The target is a stress-response A/B barrel domain-containing protein from Desulfovibrionaceae.

Target sequence: MLKHIVWWTLKDEAEGATGAENGRKMLEMLRGLEGRIPSLRSIDVSMEFLGSTTEPCQIILLSTHDDAEGLKAYAEHPEHMKCVEFIKKIVASRKAIDFIV

Starting nanobody sequence: QVQLVESVGGLVQPGDSLRLSCAASGPSFDAYAFAWFRQVPGKEREFVSHIDWLDNTYYADSVEGRFTISRDSAKRTVYLQMNTLAPEDTAAYYCAAALFGSYGFSNPDKYASWGQGTLVTVSS

Here is the predicted structure of the unmutated complex.
């Protein structure tokens, strides 16, 4: 099983909206992928962070996939790419960790 | 998977400029990072330049200041502007793609998609 963790920071303003507004839209779009992409086994997305968080992060995603082919199929899926088109316009940074358990 | 086709290269004189383009087809252009590598026959592919999905750019020391990587999402095309060309720049140039951009972007093994390559010859 492959775990995919991604975290982003947001532009202060983009697409005529604040980072907070854009982040909430991004959250809804990413959560909406659940059940729409066969290789996406599970997905969790949050904008709620505890004070113990040490990394600059405003939104985080954790997803699970069967393997690297499953992750690639998810990443290239048309529904995921609709999210990426918006995300690219509104985020300031992206970091990701992909690991096997 | 993205498919990549480089423009025709060329024969140029030392000090000349040349711009290569790489047409990218398939889904997901905006999610890809792109790179240029070059190869002299009998040697391993050498990293030239990388642009991540957020347009951060990186260069090999040997080309920094002379070469510029860029892209145009509307045209789905990646470019390598090569200025002040020298005979040591003679090589087959390949464009390559990986999702988002990654740690270790100078490693050819990080790229799943490759163009067929185009020859640039700088006369000596």

None of these binders has been made or tested; the structures and the effects on binding are all computed predictions.

Is the binder mutation A31→V, in CDR1, expected to keep, gain or lose binding? It is likely to gain. A31 rests against target M81, while the branched valine also reaches V84, probably filling this nonpolar patch of helix more completely. Binder L99 and F100 also come into contact with target A75. This design becomes the incumbent, the best so far and the base for further mutations.

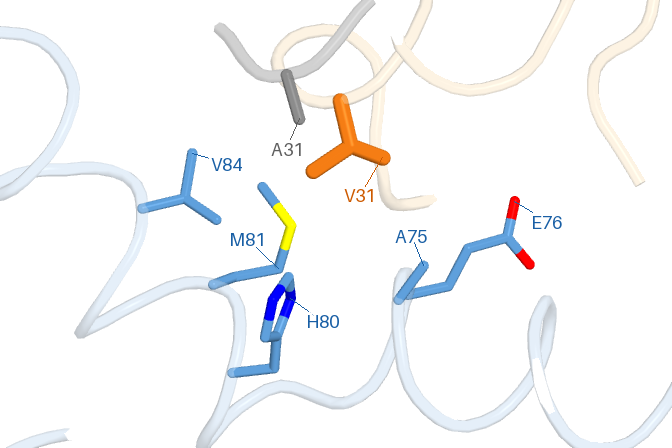
Binder A31→V near target M81 and V84, with the old side chain gray, the new one orange and target residues blue. In every panel, a dashed line is a polar contact in that particular model; the text counts only contacts that most of the models share.

Rank the design with D30→G, V31→A and D109→E against the incumbent: which binds more strongly? The incumbent, by a wide predicted margin. The variant cannot be placed reliably on the target. It removes the carboxylate that pairs with target K88 and trims the valine touching M81 and V84, both plausible causes, whereas binder D109 has no steady contact to lose.

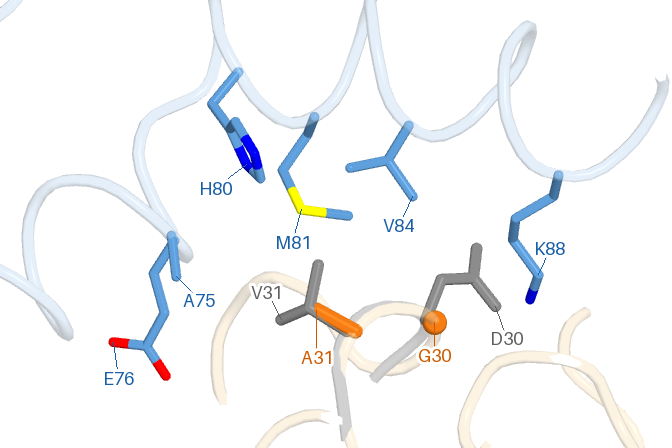
V31→A and D30→G, overlaid on the earlier pose near target M81, V84 and K88.

If S102→G is made, would you call the result a stronger or weaker binder? Neither; it is predicted to be comparable. This CDR3 position makes no lasting contact as serine or glycine. Binder D30 settles against target K88 while binder F100 leaves target A75, and the incumbent stays.

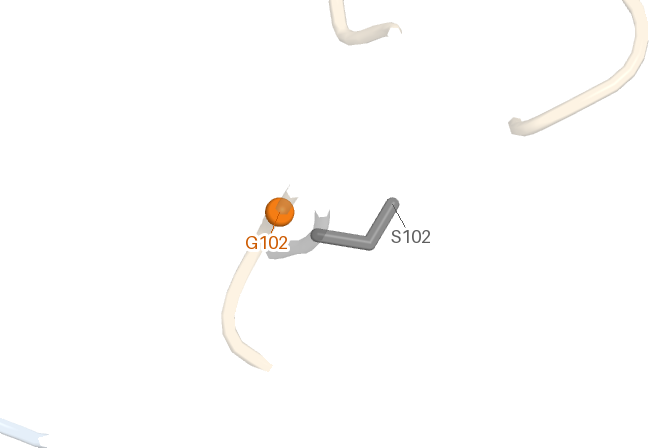
S102→G, with no target residue close enough to draw.

Does a design with S102→G, G104→D and K110→Q bind more tightly than the incumbent? Yes, the prediction is tighter, and all three mutations carry forward. None of these CDR3 positions steadily touches the target before or after, although binder D30 gains a backbone hydrogen bond to target K88. The effect may be indirect, through loop shape or charge. S102→G alone changes little, but neither of its companions can be singled out for credit.

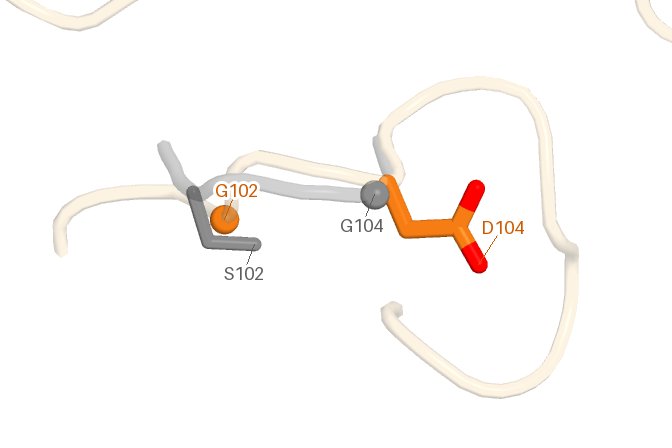
S102→G and G104→D, with no target residue near enough to show.

Which direction does affinity move with F100→M? Downward, in the prediction, so F100 stays. Its ring sits among target H4, L71, A75, H80 and R94, spanning strand and helix residues. Methionine keeps only L71 and A75, and new contacts from binder L54 to target R94 and binder L99 to target E76 do not compensate. A broad aromatic face seems to fill this site better than a slender, flexible chain.

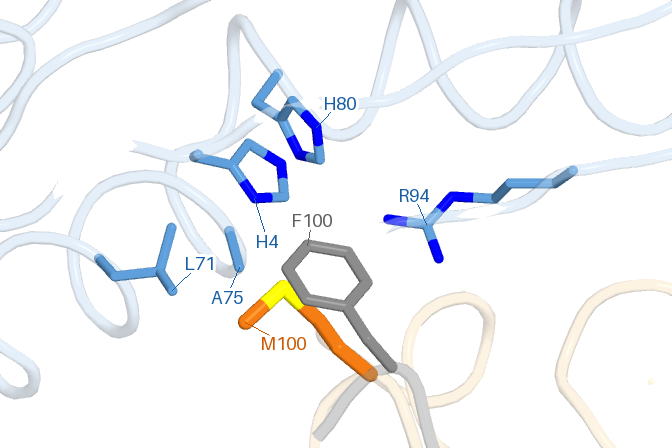
F100→M among target H4, L71, A75, H80 and R94.

With Y32→F, is binding tightened or loosened? Loosened, by the look of the model, and the incumbent stands. Binder Y32 hydrogen bonds to target E76, whereas phenylalanine only grazes it. The two side chains differ by just a hydroxyl, which suggests that this group's bond to the carboxylate is what matters.

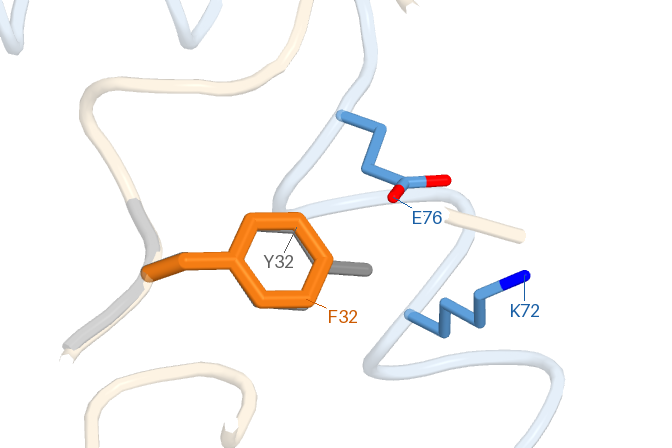
Y32→F beside target K72 and E76.

Would you expect Y32→V to keep, gain or lose binding? It is likely to lose, so tyrosine remains. The short valine cannot replace the hydrogen bond to target E76 and finds no stable contact. Binder P27 moves against E76, but binder S28 loses its own hydrogen bond there, and binder F100 parts from target R94. Both replacements of Y32 point to the value of a donor that reaches the glutamate.

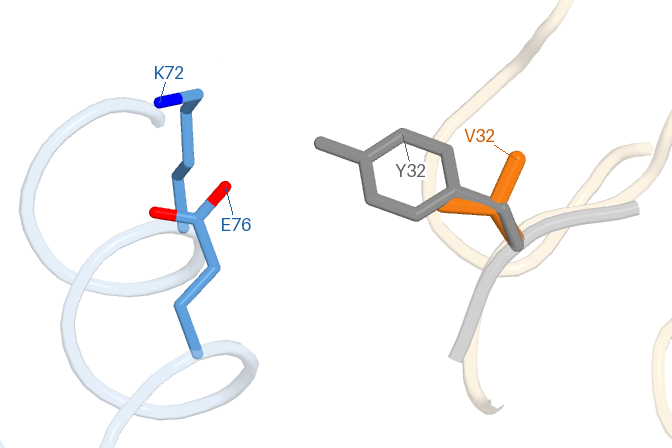
Y32→V beside target K72 and E76.

Set S28→T against the incumbent: which binds more strongly? Neither; they look equivalent in the prediction, and S28 is retained. Serine and threonine both lie against target E76 and hydrogen bond to it, so their shared hydroxyl probably does the same job. Binder F100 loses touch with target H4 and L71, at no evident overall cost.

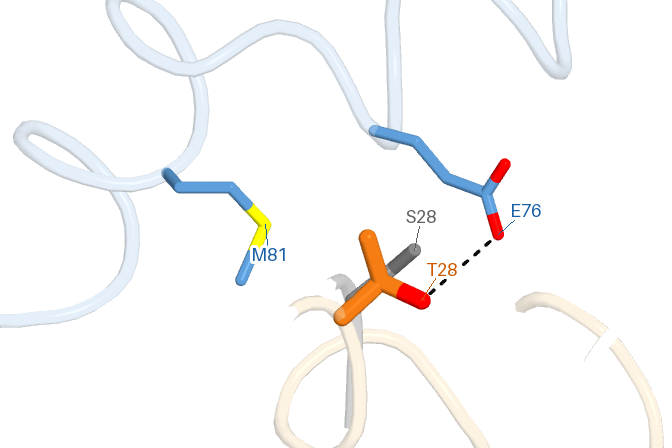
S28→T near target E76 and M81.

Would V31→G make a stronger or weaker binder? A far weaker one is predicted, with no dependable bound arrangement, and V31 stays. Glycine has no side chain to lay against target M81 and V84, and it may also make CDR1 more flexible. Together with the gain from alanine to valine, this suggests that the patch needs some nonpolar bulk.

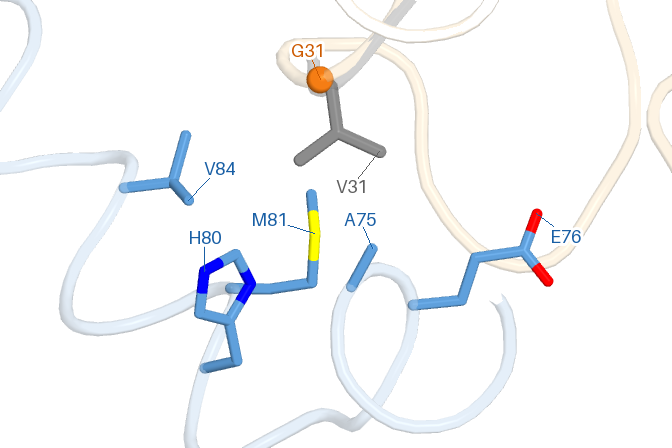
V31→G, overlaid on the earlier pose near target M81 and V84.

Does the design with Y32→F, L99→A and F100→E bind more tightly than the incumbent? No, it is predicted to bind far less tightly and is set aside. Its placement is uncertain, but it removes the hydroxyl serving target E76, shortens the leucine lying on K72 and A75, and puts a charge where the ring meets L71 and A75. Any of these could contribute.

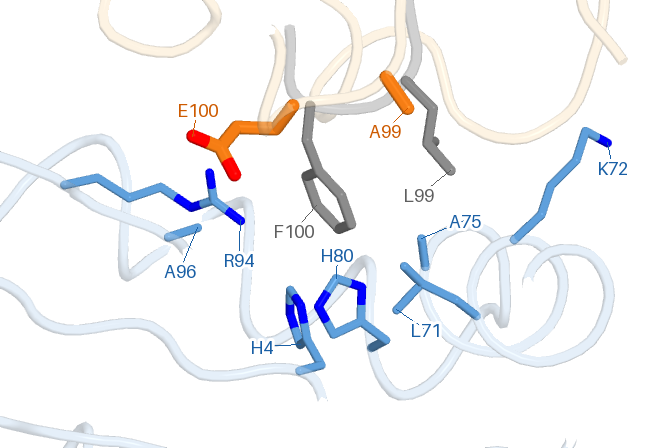
F100→E and L99→A, overlaid on the earlier pose near target H4, L71, K72, A75, H80 and R94.

Which way does affinity move with D30→S, L54→S and L99→R? Sharply downward in the prediction, which yields no trustworthy complex, so the incumbent holds. Serine cannot replace binder D30's salt bridge to target K88, and it offers less surface than binder L54 to target K88, V91 and S93. Arginine would also bring a positive charge near target K72. These possible costs cannot be separated.

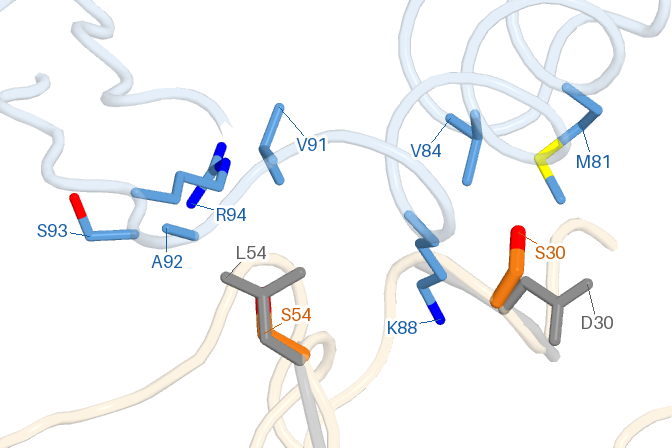
L54→S and D30→S, overlaid on the earlier pose near target K88, V91 and S93.

With L99→M, does binding tighten or loosen? It loosens greatly, by the look of the model, and L99 is kept. Methionine still touches target K72 and A75 and adds E76. However, binder S28 loses its hydrogen bond to E76, and binder D30 and W53 lose their backbone hydrogen bonds to target K88. The longer, unbranched chain may disturb how the other loops sit, even though the mutation looks conservative.

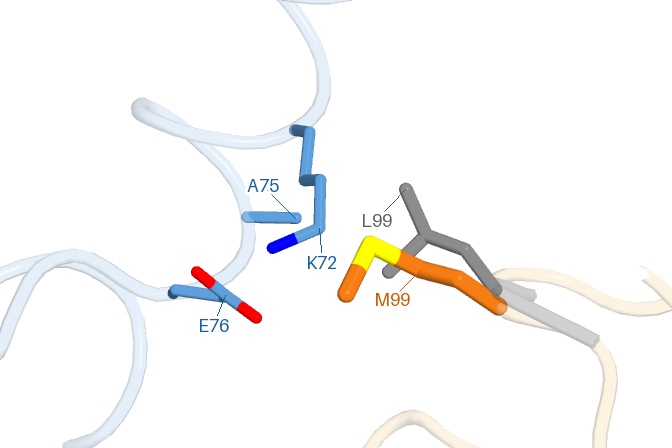
L99→M against target K72, A75 and E76.

Is the combination of S28→N, W53→F and L54→Y expected to keep, gain or lose binding? It is likely to lose a great deal and is not adopted. Binder N28 touches target E76 and M81 without serine's hydrogen bond. Binder F53 keeps the backbone bond to target K88 and the contact with R94, but not tryptophan's packing against V84 and K88. Binder Y54 trades target K88 and S93 for R94 and a hydrogen bond to W8, while binder F100 loses R94. A new hydrogen bond need not outweigh the losses around it.

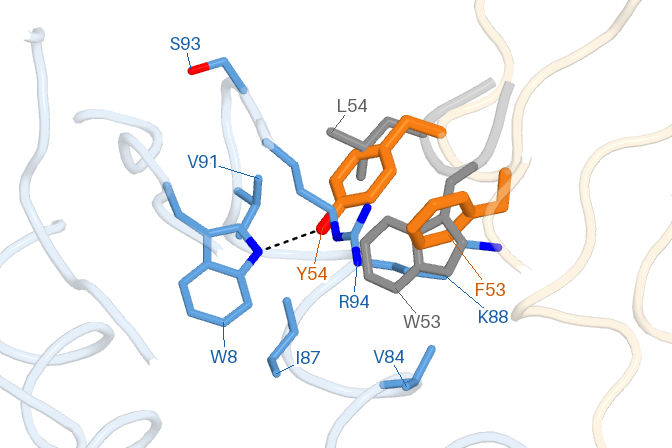
L54→Y and W53→F near target W8, V84, K88, V91 and R94.

Rank V31→A with Y58→K and F105→Y against the incumbent: which is stronger? The incumbent is predicted to be much stronger. Alanine keeps target M81 but gives up V84. Binder S28 touches target M81 and loses its hydrogen bond to E76, and binder F100 leaves target H4 and L71. Binder positions 58 and 105 make no persistent contact in either form, so V31→A is the natural suspect, though the others may act indirectly.

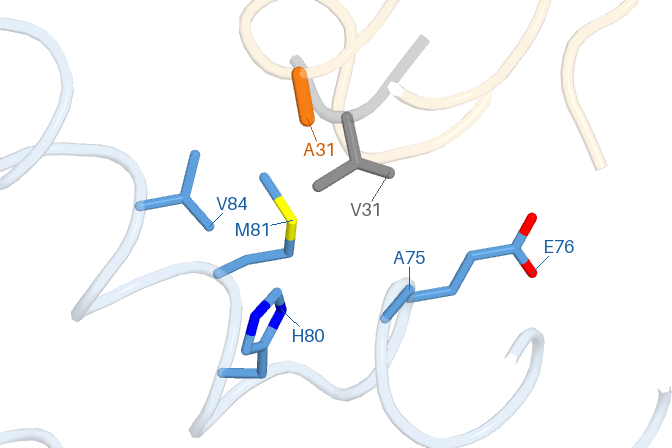
V31→A near target A75, M81 and V84.

If D30→E, V31→I and Y32→V are made together, is the binder stronger or weaker? Much weaker, as computed, so the incumbent remains. Binder E30 keeps the salt bridge to target K88 and touches M81, but loses aspartate's backbone bond and packing with K88. Binder I31 adds target A75 to M81 and V84, while binder V32 gives up the bond to target E76. The nanobody shifts, and its F100 loses target H4 and H80, perhaps because the reshaped CDR1 no longer fits the same seat.

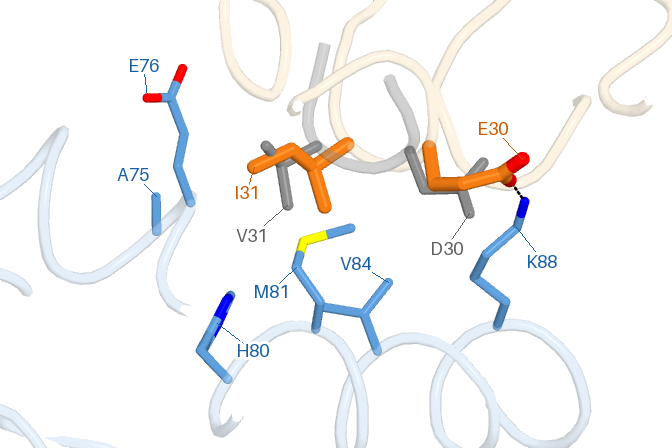
D30→E and V31→I near target A75, M81, V84 and K88.

Does the design with D30→M, W53→Q and L99→W bind more tightly than the incumbent? No, far less tightly according to the prediction, and it is dropped. Without a credible bound structure, only the old contacts offer clues. The charge pairing with target K88 disappears, as does the ring against V84, K88 and R94, and tryptophan may be too bulky for leucine's place on target K72 and A75.

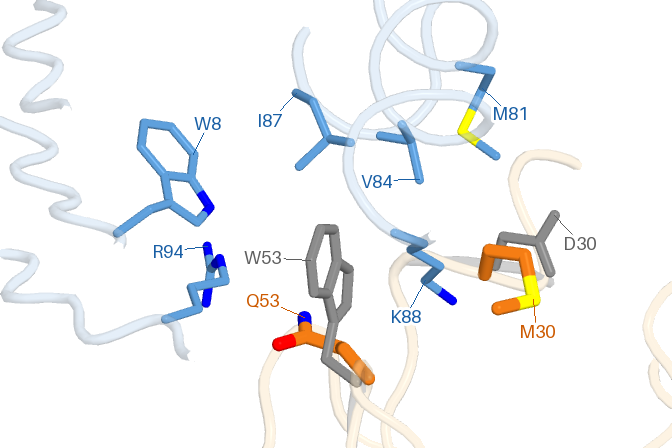
W53→Q and D30→M, overlaid on the earlier pose near target V84, K88 and R94.

In which direction do S28→L, V31→M and W53→Q move affinity? Steeply downward, as modelled, leaving the incumbent in place. No clear binding position emerges. Leucine lacks serine's hydroxyl for target E76, methionine may crowd valine's site on M81 and V84, and glutamine replaces the ring against V84, K88 and R94. The share of each is unknown.

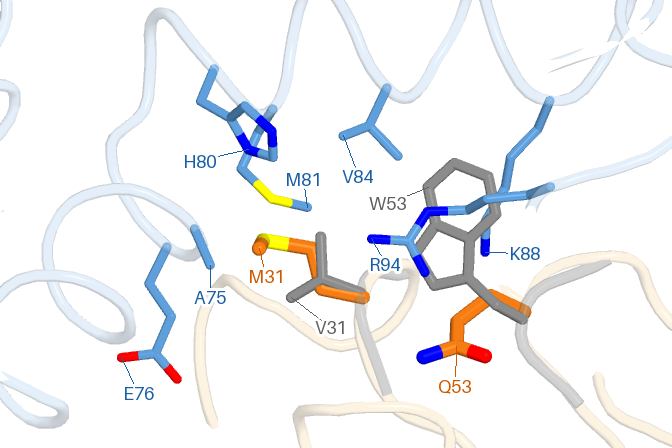
V31→M and W53→Q, overlaid on the earlier pose near target M81, V84, K88 and R94.

With W53→L, is binding tightened or loosened? Tightened, by the look of the model, and this design becomes the incumbent. Leucine keeps only target R94, giving up tryptophan's contacts with V84 and K88, including the backbone hydrogen bond. Binder L54 now reaches R94 too, and binder R71 no longer sits near the like charge of target K88. Against that, binder D30 loses its backbone bond to K88 and approaches the negative target E85. Reduced repulsion at R71 or an easier CDR2 fit may help, but the contacts do not clearly explain the gain.

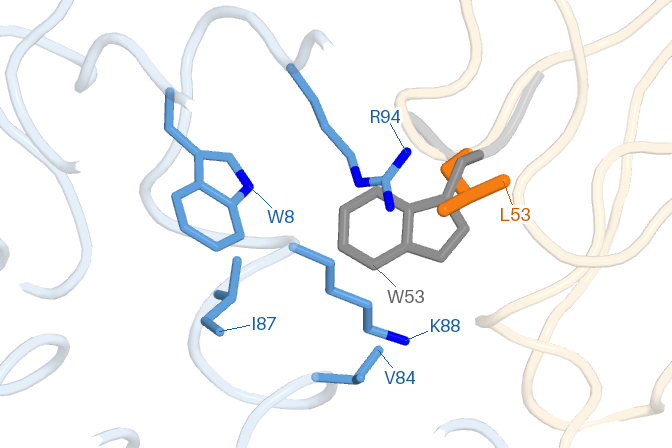
W53→L near target V84, K88 and R94.

Should L54→F be expected to keep, gain or lose binding? It is likely to lose, so L54 stays. Both side chains lie against target V91, S93 and R94, but with phenylalanine here, binder F100 loses target H80. The larger ring finds no new partner and may nudge CDR3 from its preferred fit.

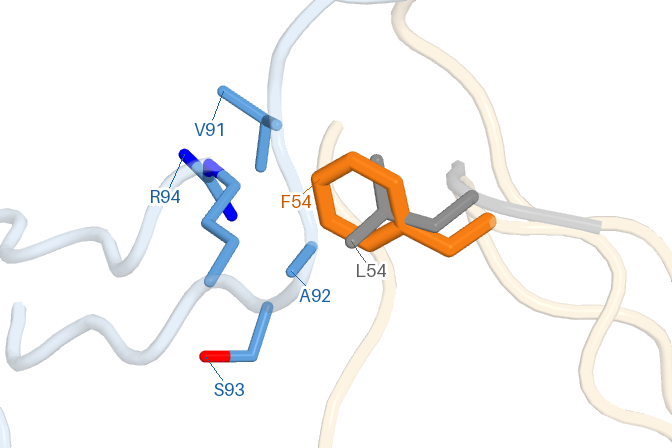
L54→F against target V91, S93 and R94.

The best design overall carries A31→V, W53→L, S102→G, G104→D and K110→Q. It is predicted to bind far better than the starting nanobody, and its interface is modelled with confidence.

Final sequence: QVQLVESVGGLVQPGDSLRLSCAASGPSFDVYAFAWFRQVPGKEREFVSHIDLLDNTYYADSVEGRFTISRDSAKRTVYLQMNTLAPEDTAAYYCAAALFGGYDFSNPDQYASWGQGTLVTVSS

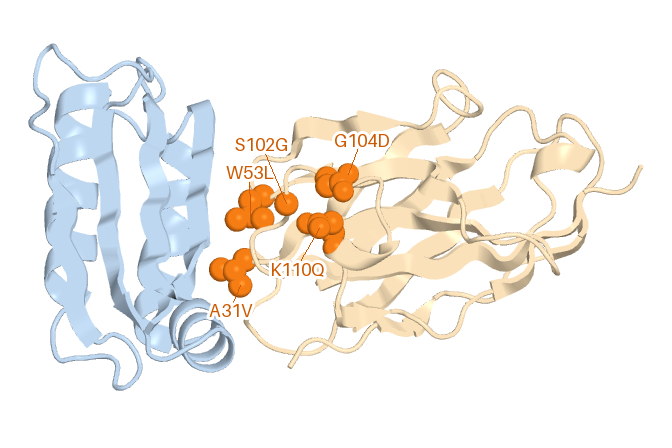
The final complex, with the target pale blue, the binder pale orange and the side chains that differ from the start as orange spheres.

Against this target, the predictions favor closely fitted nonpolar side chains flanked by specific polar contacts. On the helical surface, they favor valine at binder position 31 for target M81 and V84, and leucine at binder 99 for target K72 and A75. Phenylalanine at binder 100 links helix and strand through target H4, L71, A75, H80 and R94. Around target V91, S93 and R94, leucines at binder 53 and 54 fare better than the aromatic residues tried.

Among the polar contacts, the predictions favor tyrosine at binder 32 to hydrogen bond with target E76, and accept serine or threonine at binder 28 beside it. Aspartate at binder 30 pairs with target K88 and appears worth keeping, although it is only ever replaced alongside other mutations. Binder G102, D104 and Q110 are favored as a group, without steady contacts of their own.

The predictions argue against shrinking binder position 31, removing the hydroxyl at 32, putting phenylalanine at 54, or using methionine at 99 or 100. They also favor judging the whole interface, since a side chain can add a contact in a design predicted to be much weaker, or shed contacts in one predicted to be stronger.